The target is a mobilization protein from Staphylococcus, and the sequence shown may be a single domain of it. The site is mostly helical, with nonpolar side chains flanked by charged ones. The binder is a 69-residue miniprotein that meets it with two helices.

Target sequence: MFISEIVHTEDSFLLKLYYKFNFATEPKILKQRSALAARLEPTFTELNSGKERKQDKEHIKRLQDENSKLKKQNKKVANERDEVIREHKSDISLVKSGCKIIKKAVGEDVYHKGINMIDNKVKSNFKDKYREMVTVDDNDKRMFQRKDNEVKRMQFENSKMRSKGKDKGFDLDR

Starting binder: SDEDKEERIIMNIALFLLAMHDAFPEYFSRRERKANGDDVSDDEIKEARKKLVEKFKEKLQAVMDALNS

Nothing here is measured: the structures are predictions, and every judgment of binding is inferred from them. Each design is made from the best one so far, called the reference, and compared with it.

## Design 1: E6Y/L18W

On the binder's first helix, Glu6 rests against target Val110 and forms a salt bridge with Lys113, close to the like-charged Asp109. Binder Leu18 only grazes target Ile118. With tyrosine and tryptophan in their places, the design is a poorer predicted binder. It cannot be placed reliably on the target, so neither swap can be singled out.

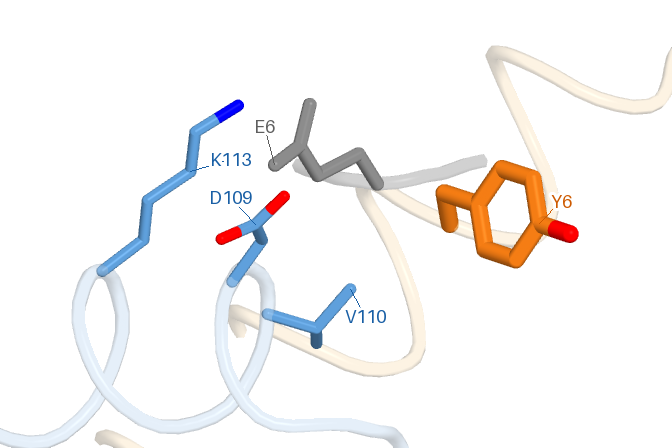
E6Y beside target Asp109, Val110 and Lys113, with the old side chain gray, the new one orange and target residues blue. Throughout, dashed lines are the polar contacts of just the one model drawn; the text counts only contacts that most of the models share.

## Design 2: L18F/D22F

Phenylalanine replaces both Leu18, at the edge of target Ile118, and Asp22, a first-helix residue with no lasting target contact. The pair is predicted to diminish binding. The new contacts are uncertain, and the rings may simply lack a pocket to fill.

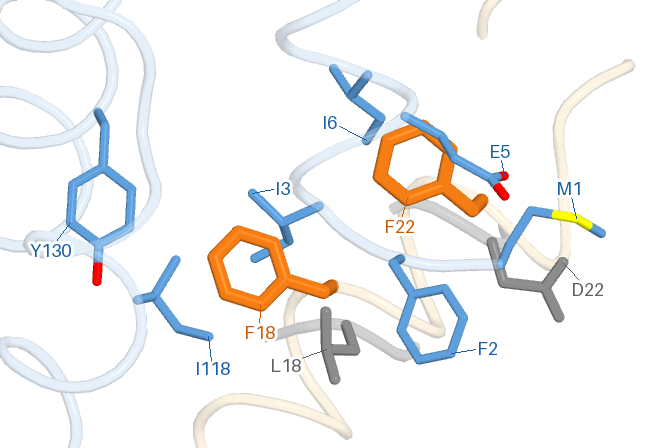
L18F/D22F laid onto the reference pose, with target residues including Ile118 and Tyr130.

## Design 3: E6L/I10V

Binder Glu6 and Ile10, one helical turn apart, both meet target Val110 and Lys113. When they become leucine and valine, the modelled interface deteriorates. No dependable pose emerges. Valine is one carbon smaller than isoleucine and may cover this patch less well, but its effect cannot be separated from that of E6L.

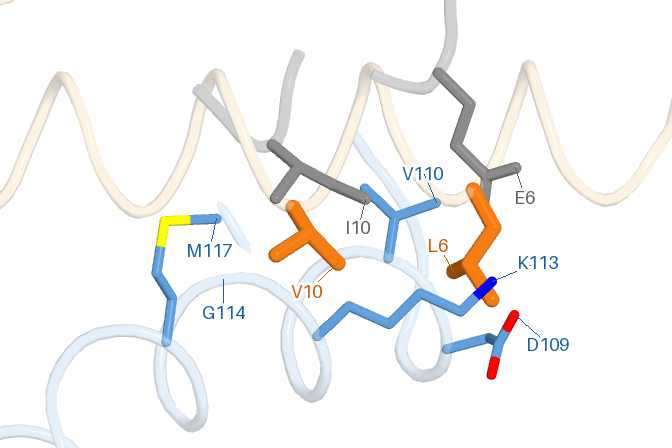
E6L/I10V laid onto the reference pose, near target Val110, Lys113 and Met117.

## Design 4: I13L/L18I

Ile13, on the first helix, lies against target Ile102, Val106 and Gly114, while Leu18 brushes target Ile118. Exchanging each for its isomer gives a poorer predicted binder, and the start remains the reference. How the design sits is unclear. Since both swaps preserve size and nonpolar character, shape probably matters at one or both positions.

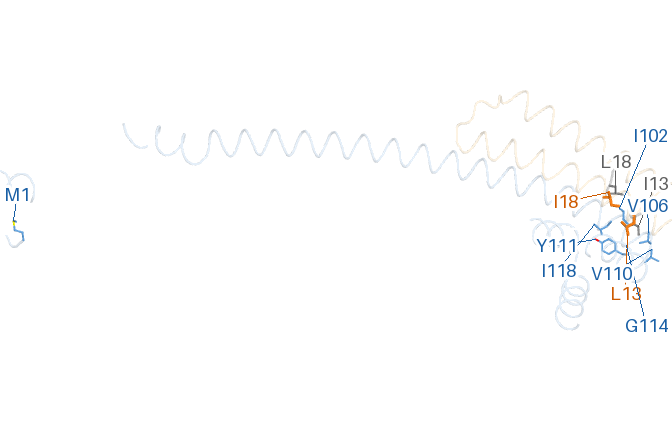
I13L/L18I with target residues including Ile102, Val106, Gly114 and Ile118.

## Design 5: F24L/L67V

Two nonpolar side chains shrink: Phe24 on the first helix, which touches target Met133, and Leu67 on the second, which touches target Ala105. The result is a far better predicted binder and becomes the reference. Leu24 keeps the Met133 contact, while Val67 only skims Ala105 and Val106. Less bulk may let the helices seat more comfortably, though the contacts alone do not explain so large a gain.

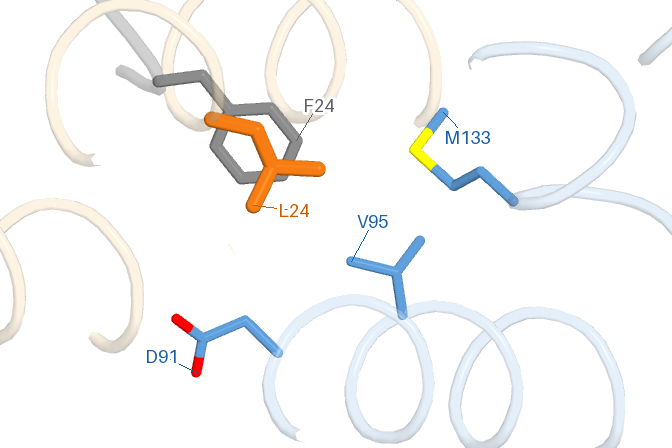
F24L near target Asp91, Val95 and Met133, with the old binder laid onto the new pose.

## Design 6: F28E/F56Y

Phe28 on the first helix leans on target His88 and Asp91, and Phe56 on the second covers target Leu94 and Gly98. Making both more polar leaves predicted binding about the same, and neither swap is kept. Glu28 hydrogen-bonds to His88 and pairs with target Lys129, but sits near the negative Asp91. Tyr56 adds hydrogen bonds to target Ser97 and the backbone of Leu94 and Gly98. Repulsion and the cost of shedding water may cancel these gains.

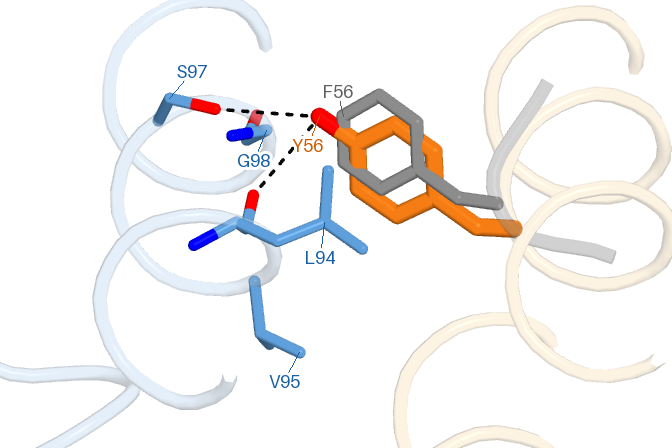
F56Y beside target Leu94, Val95, Ser97 and Gly98.

## Design 7: L17I/R49H

First-helix Leu17 nestles among target Ile115, Ile118 and Val134, and second-helix Arg49 forms a salt bridge with target Asp91. The modelled interface holds roughly level after these swaps, so the reference stands. Ile17 keeps those neighbours and adds target Tyr130, and binder Ile13 reaches Val110, but His49 hardly meets Asp91. Either the added packing offsets the lost bridge, or that bridge contributes little.

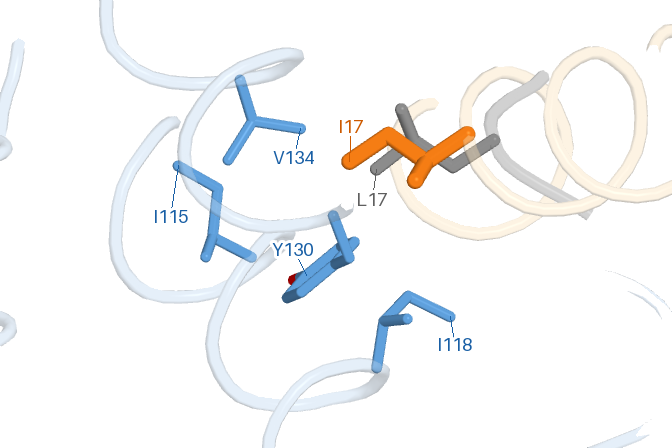
L17I among target Ile115, Ile118, Tyr130 and Val134, with the old binder laid onto the new pose.

## Design 8: E6R/L24I

Arginine reverses the charge of Glu6, the partner of target Val110 and Lys113, and isoleucine replaces Leu24 against target Met133. Together they are predicted to diminish binding sharply, and both are dropped. With no trustworthy pose, the cause is conjecture: isoleucine branches next to the backbone and may fit badly where leucine fits, and the arginine may also contribute.

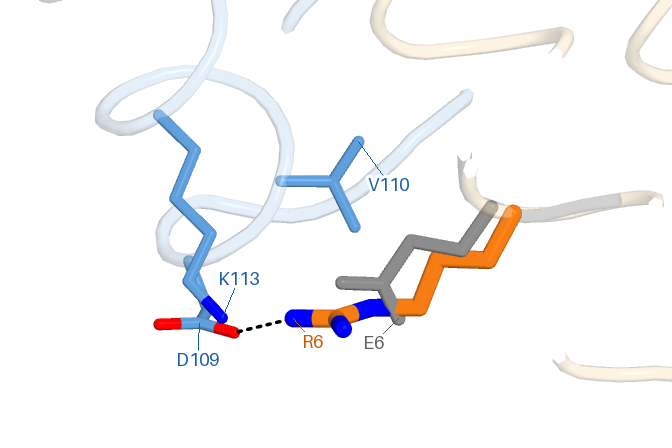
E6R beside target Asp109, Val110 and Lys113.

## Design 9: F16V/R49K

Phe16 on the first helix spans target Val95 and Ile102, while Arg49 pairs with target Asp91. With valine and lysine there, the design is a much poorer predicted binder, and its placement is unresolved. Lysine keeps the positive charge, and design 7 tolerates histidine at that position, so loss of the large ring at 16 is the likelier cause.

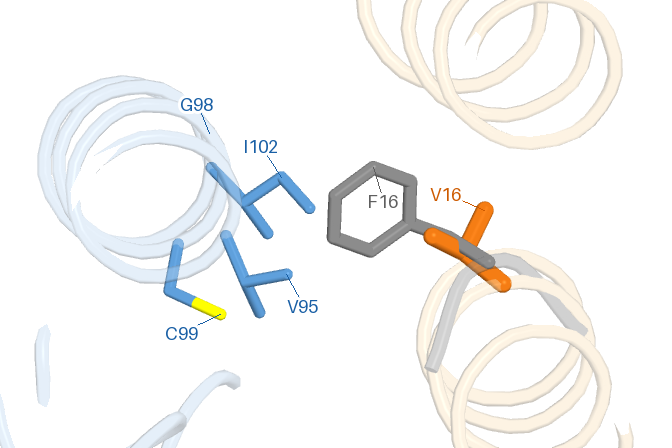
F16V near target Val95, Gly98, Cys99 and Ile102.

## Design 10: R30L/D38E

Neither Arg30 in the binder's first helix nor Asp38 in its loop touches the target consistently. With leucine and glutamate, the modelled interface improves, making this the new reference. The new residues also make no lasting contact, although binder Pro25 now meets target Phe126. The benefit is presumably indirect, perhaps through the binder's own fold.

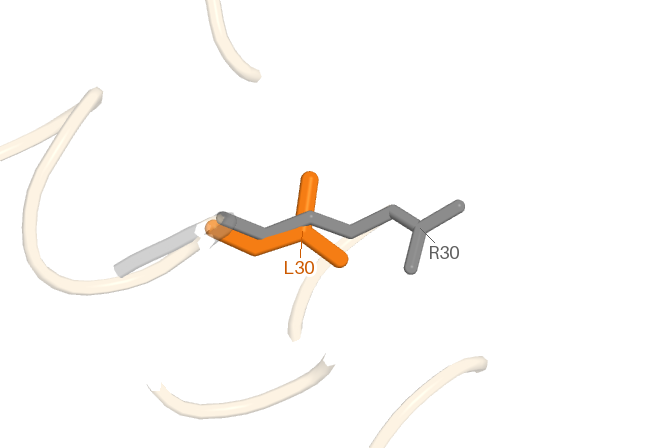
R30L, with the old binder laid onto the new pose and no target residue close enough to draw.

## Design 11: H21M/Y27L

On the first helix, His21 lies against target Val122 and Phe126, both loop residues, and Tyr27 against target Asp91. The two swaps are predicted to boost binding and are carried forward. Met21 keeps both loop contacts and extends to target Tyr130 and Met133, while Leu27 scarcely reaches Asp91. Binder Leu18 also settles onto Ile118, and binder Arg31 onto Val84 and His88. Flexible, nonpolar methionine plausibly suits this hydrophobic cluster better than histidine, though it is not tested alone.

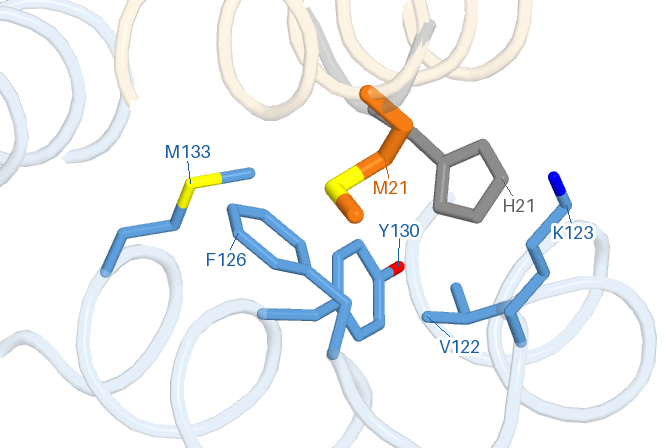
H21M among target Val122, Phe126, Tyr130 and Met133.

## Design 12: I13S/L52R

Ile13 now contacts target Ile102, Val106, Val110 and Gly114, and second-helix Leu52 rests on target Asp91. With serine and arginine, the modelled interface deteriorates severely. Ser13 makes only glancing contact with Ile102 and Val106, and Arg52 finds no steady partner despite the acid nearby. Binder Phe16 and Leu17 lose some packing, and Leu24 shifts from target Phe126 to Asp91 and Val95. A small polar residue probably leaves the nonpolar patch underfilled, though Arg52 may share the blame.

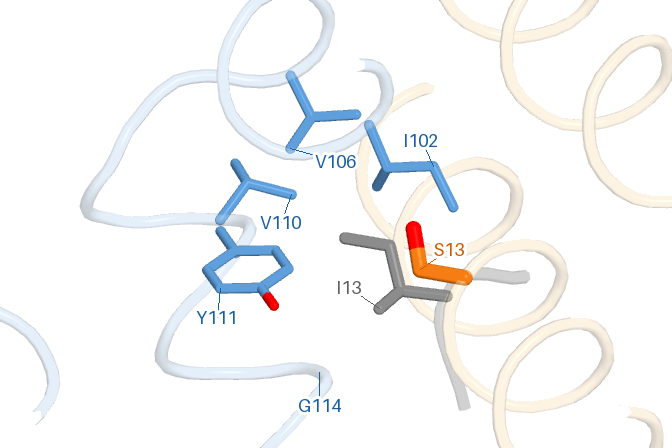
I13S facing target Ile102, Val106, Val110 and Gly114.

## Design 13: L27I/L52F

Both binder leucines adjoin target Asp91, Leu27 only marginally. Replacing them with isoleucine and phenylalanine makes little difference to predicted binding, and the reference is retained. Ile27 stays peripheral, Phe52 spreads onto target Leu94 and Val95, and binder Leu24 gains Asp91. The extra contact brings no evident benefit.

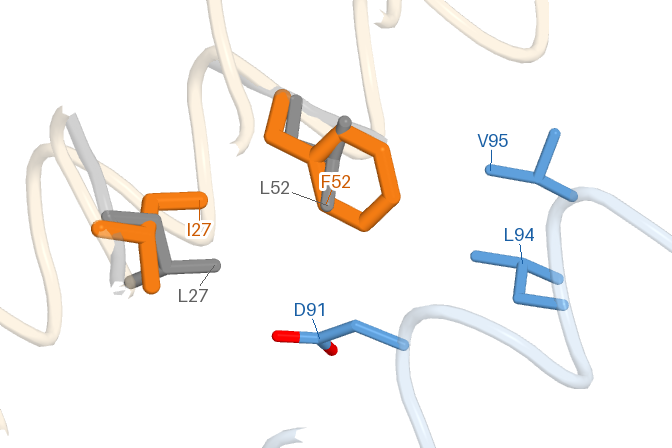
L27I/L52F near target Asp91, Leu94 and Val95.

## Design 14: I13F/L52F

Phenylalanine again replaces Leu52 beside target Asp91, and also Ile13 against target Ile102, Val106, Val110 and Gly114. This is a comparable predicted binder and does not displace the reference. Phe52 repeats its contacts, while Phe13 trades the two valines for target Tyr111 and Ile115, and second-helix packing rearranges. Position 13 seems able to house a ring, although the leucine of design 4 cautions that nonpolar character may not be enough.

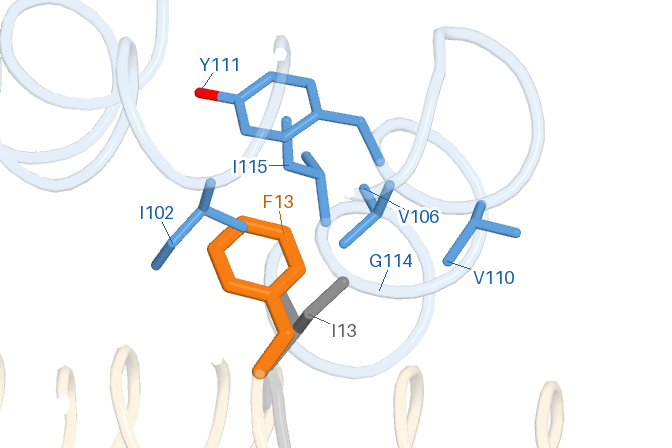
I13F with target residues including Ile102, Tyr111, Gly114 and Ile115.

## Design 15: E6K/F56Y

Lysine replaces Glu6, which touches target Val110 and pairs with Lys113 near Asp109. Tyrosine replaces Phe56 over target Leu94, Val95 and Gly98. Predicted binding is essentially unchanged, and neither swap is adopted. Lys6 pairs with Asp109 but lies near Lys113, mirroring the glutamate's mix of attraction and repulsion. Tyr56 forms the same hydrogen bonds as in design 6 and loses Val95. Charge reversal alone therefore seems unlikely to explain design 8.

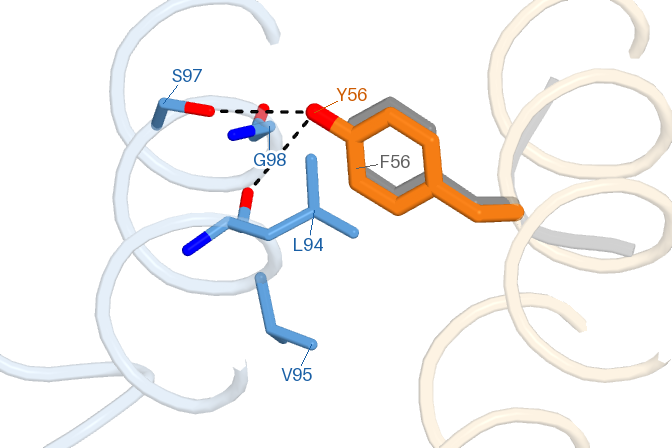
F56Y against target Leu94, Val95, Ser97 and Gly98.

## What the target wants

Design 11 is the best of the series and a far better predicted binder than the start. It carries H21M/F24L/Y27L/R30L/D38E/L67V.

Final binder: SDEDKEERIIMNIALFLLAMMDALPELFSLRERKANGEDVSDDEIKEARKKLVEKFKEKLQAVMDAVNS

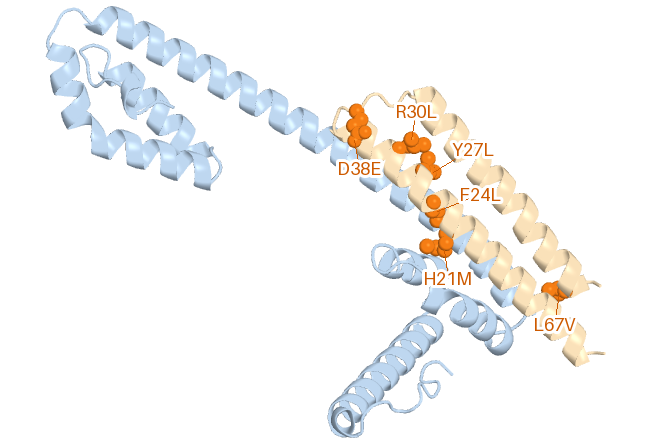
The final complex, with the target pale blue, the binder pale orange and side chains that differ from the start as orange spheres.

The predictions favor a continuous nonpolar face on the binder's first helix. Ile13 and Phe16 cover the patch around target Ile102, Leu17 meets Ile115 and Ile118, and Met21 and Leu24 engage Phe126 and Met133. On the second helix, Phe56 and Leu60 lie over target Gly98, where the absence of a side chain leaves room for bulk. At the polar end, binder Arg31 pairs with target Glu87 and Asp91, and Arg49 adds a seemingly dispensable bridge to Asp91.

Because all swaps come in pairs, rules for single positions remain inferences. The models favor isoleucine or phenylalanine at 13, a large ring at 16, methionine at 21, leucine at 18 and 24, and a compact valine at 67. Position 6 appears to accept glutamate or lysine. The changes to avoid are shrinking 13 or 16, putting aromatics at 18, and treating leucine and isoleucine as interchangeable at 13, 18 or 24. Extra hydrogen bonds at 28 and 56, or extra packing at 52, bring no clear predicted gain.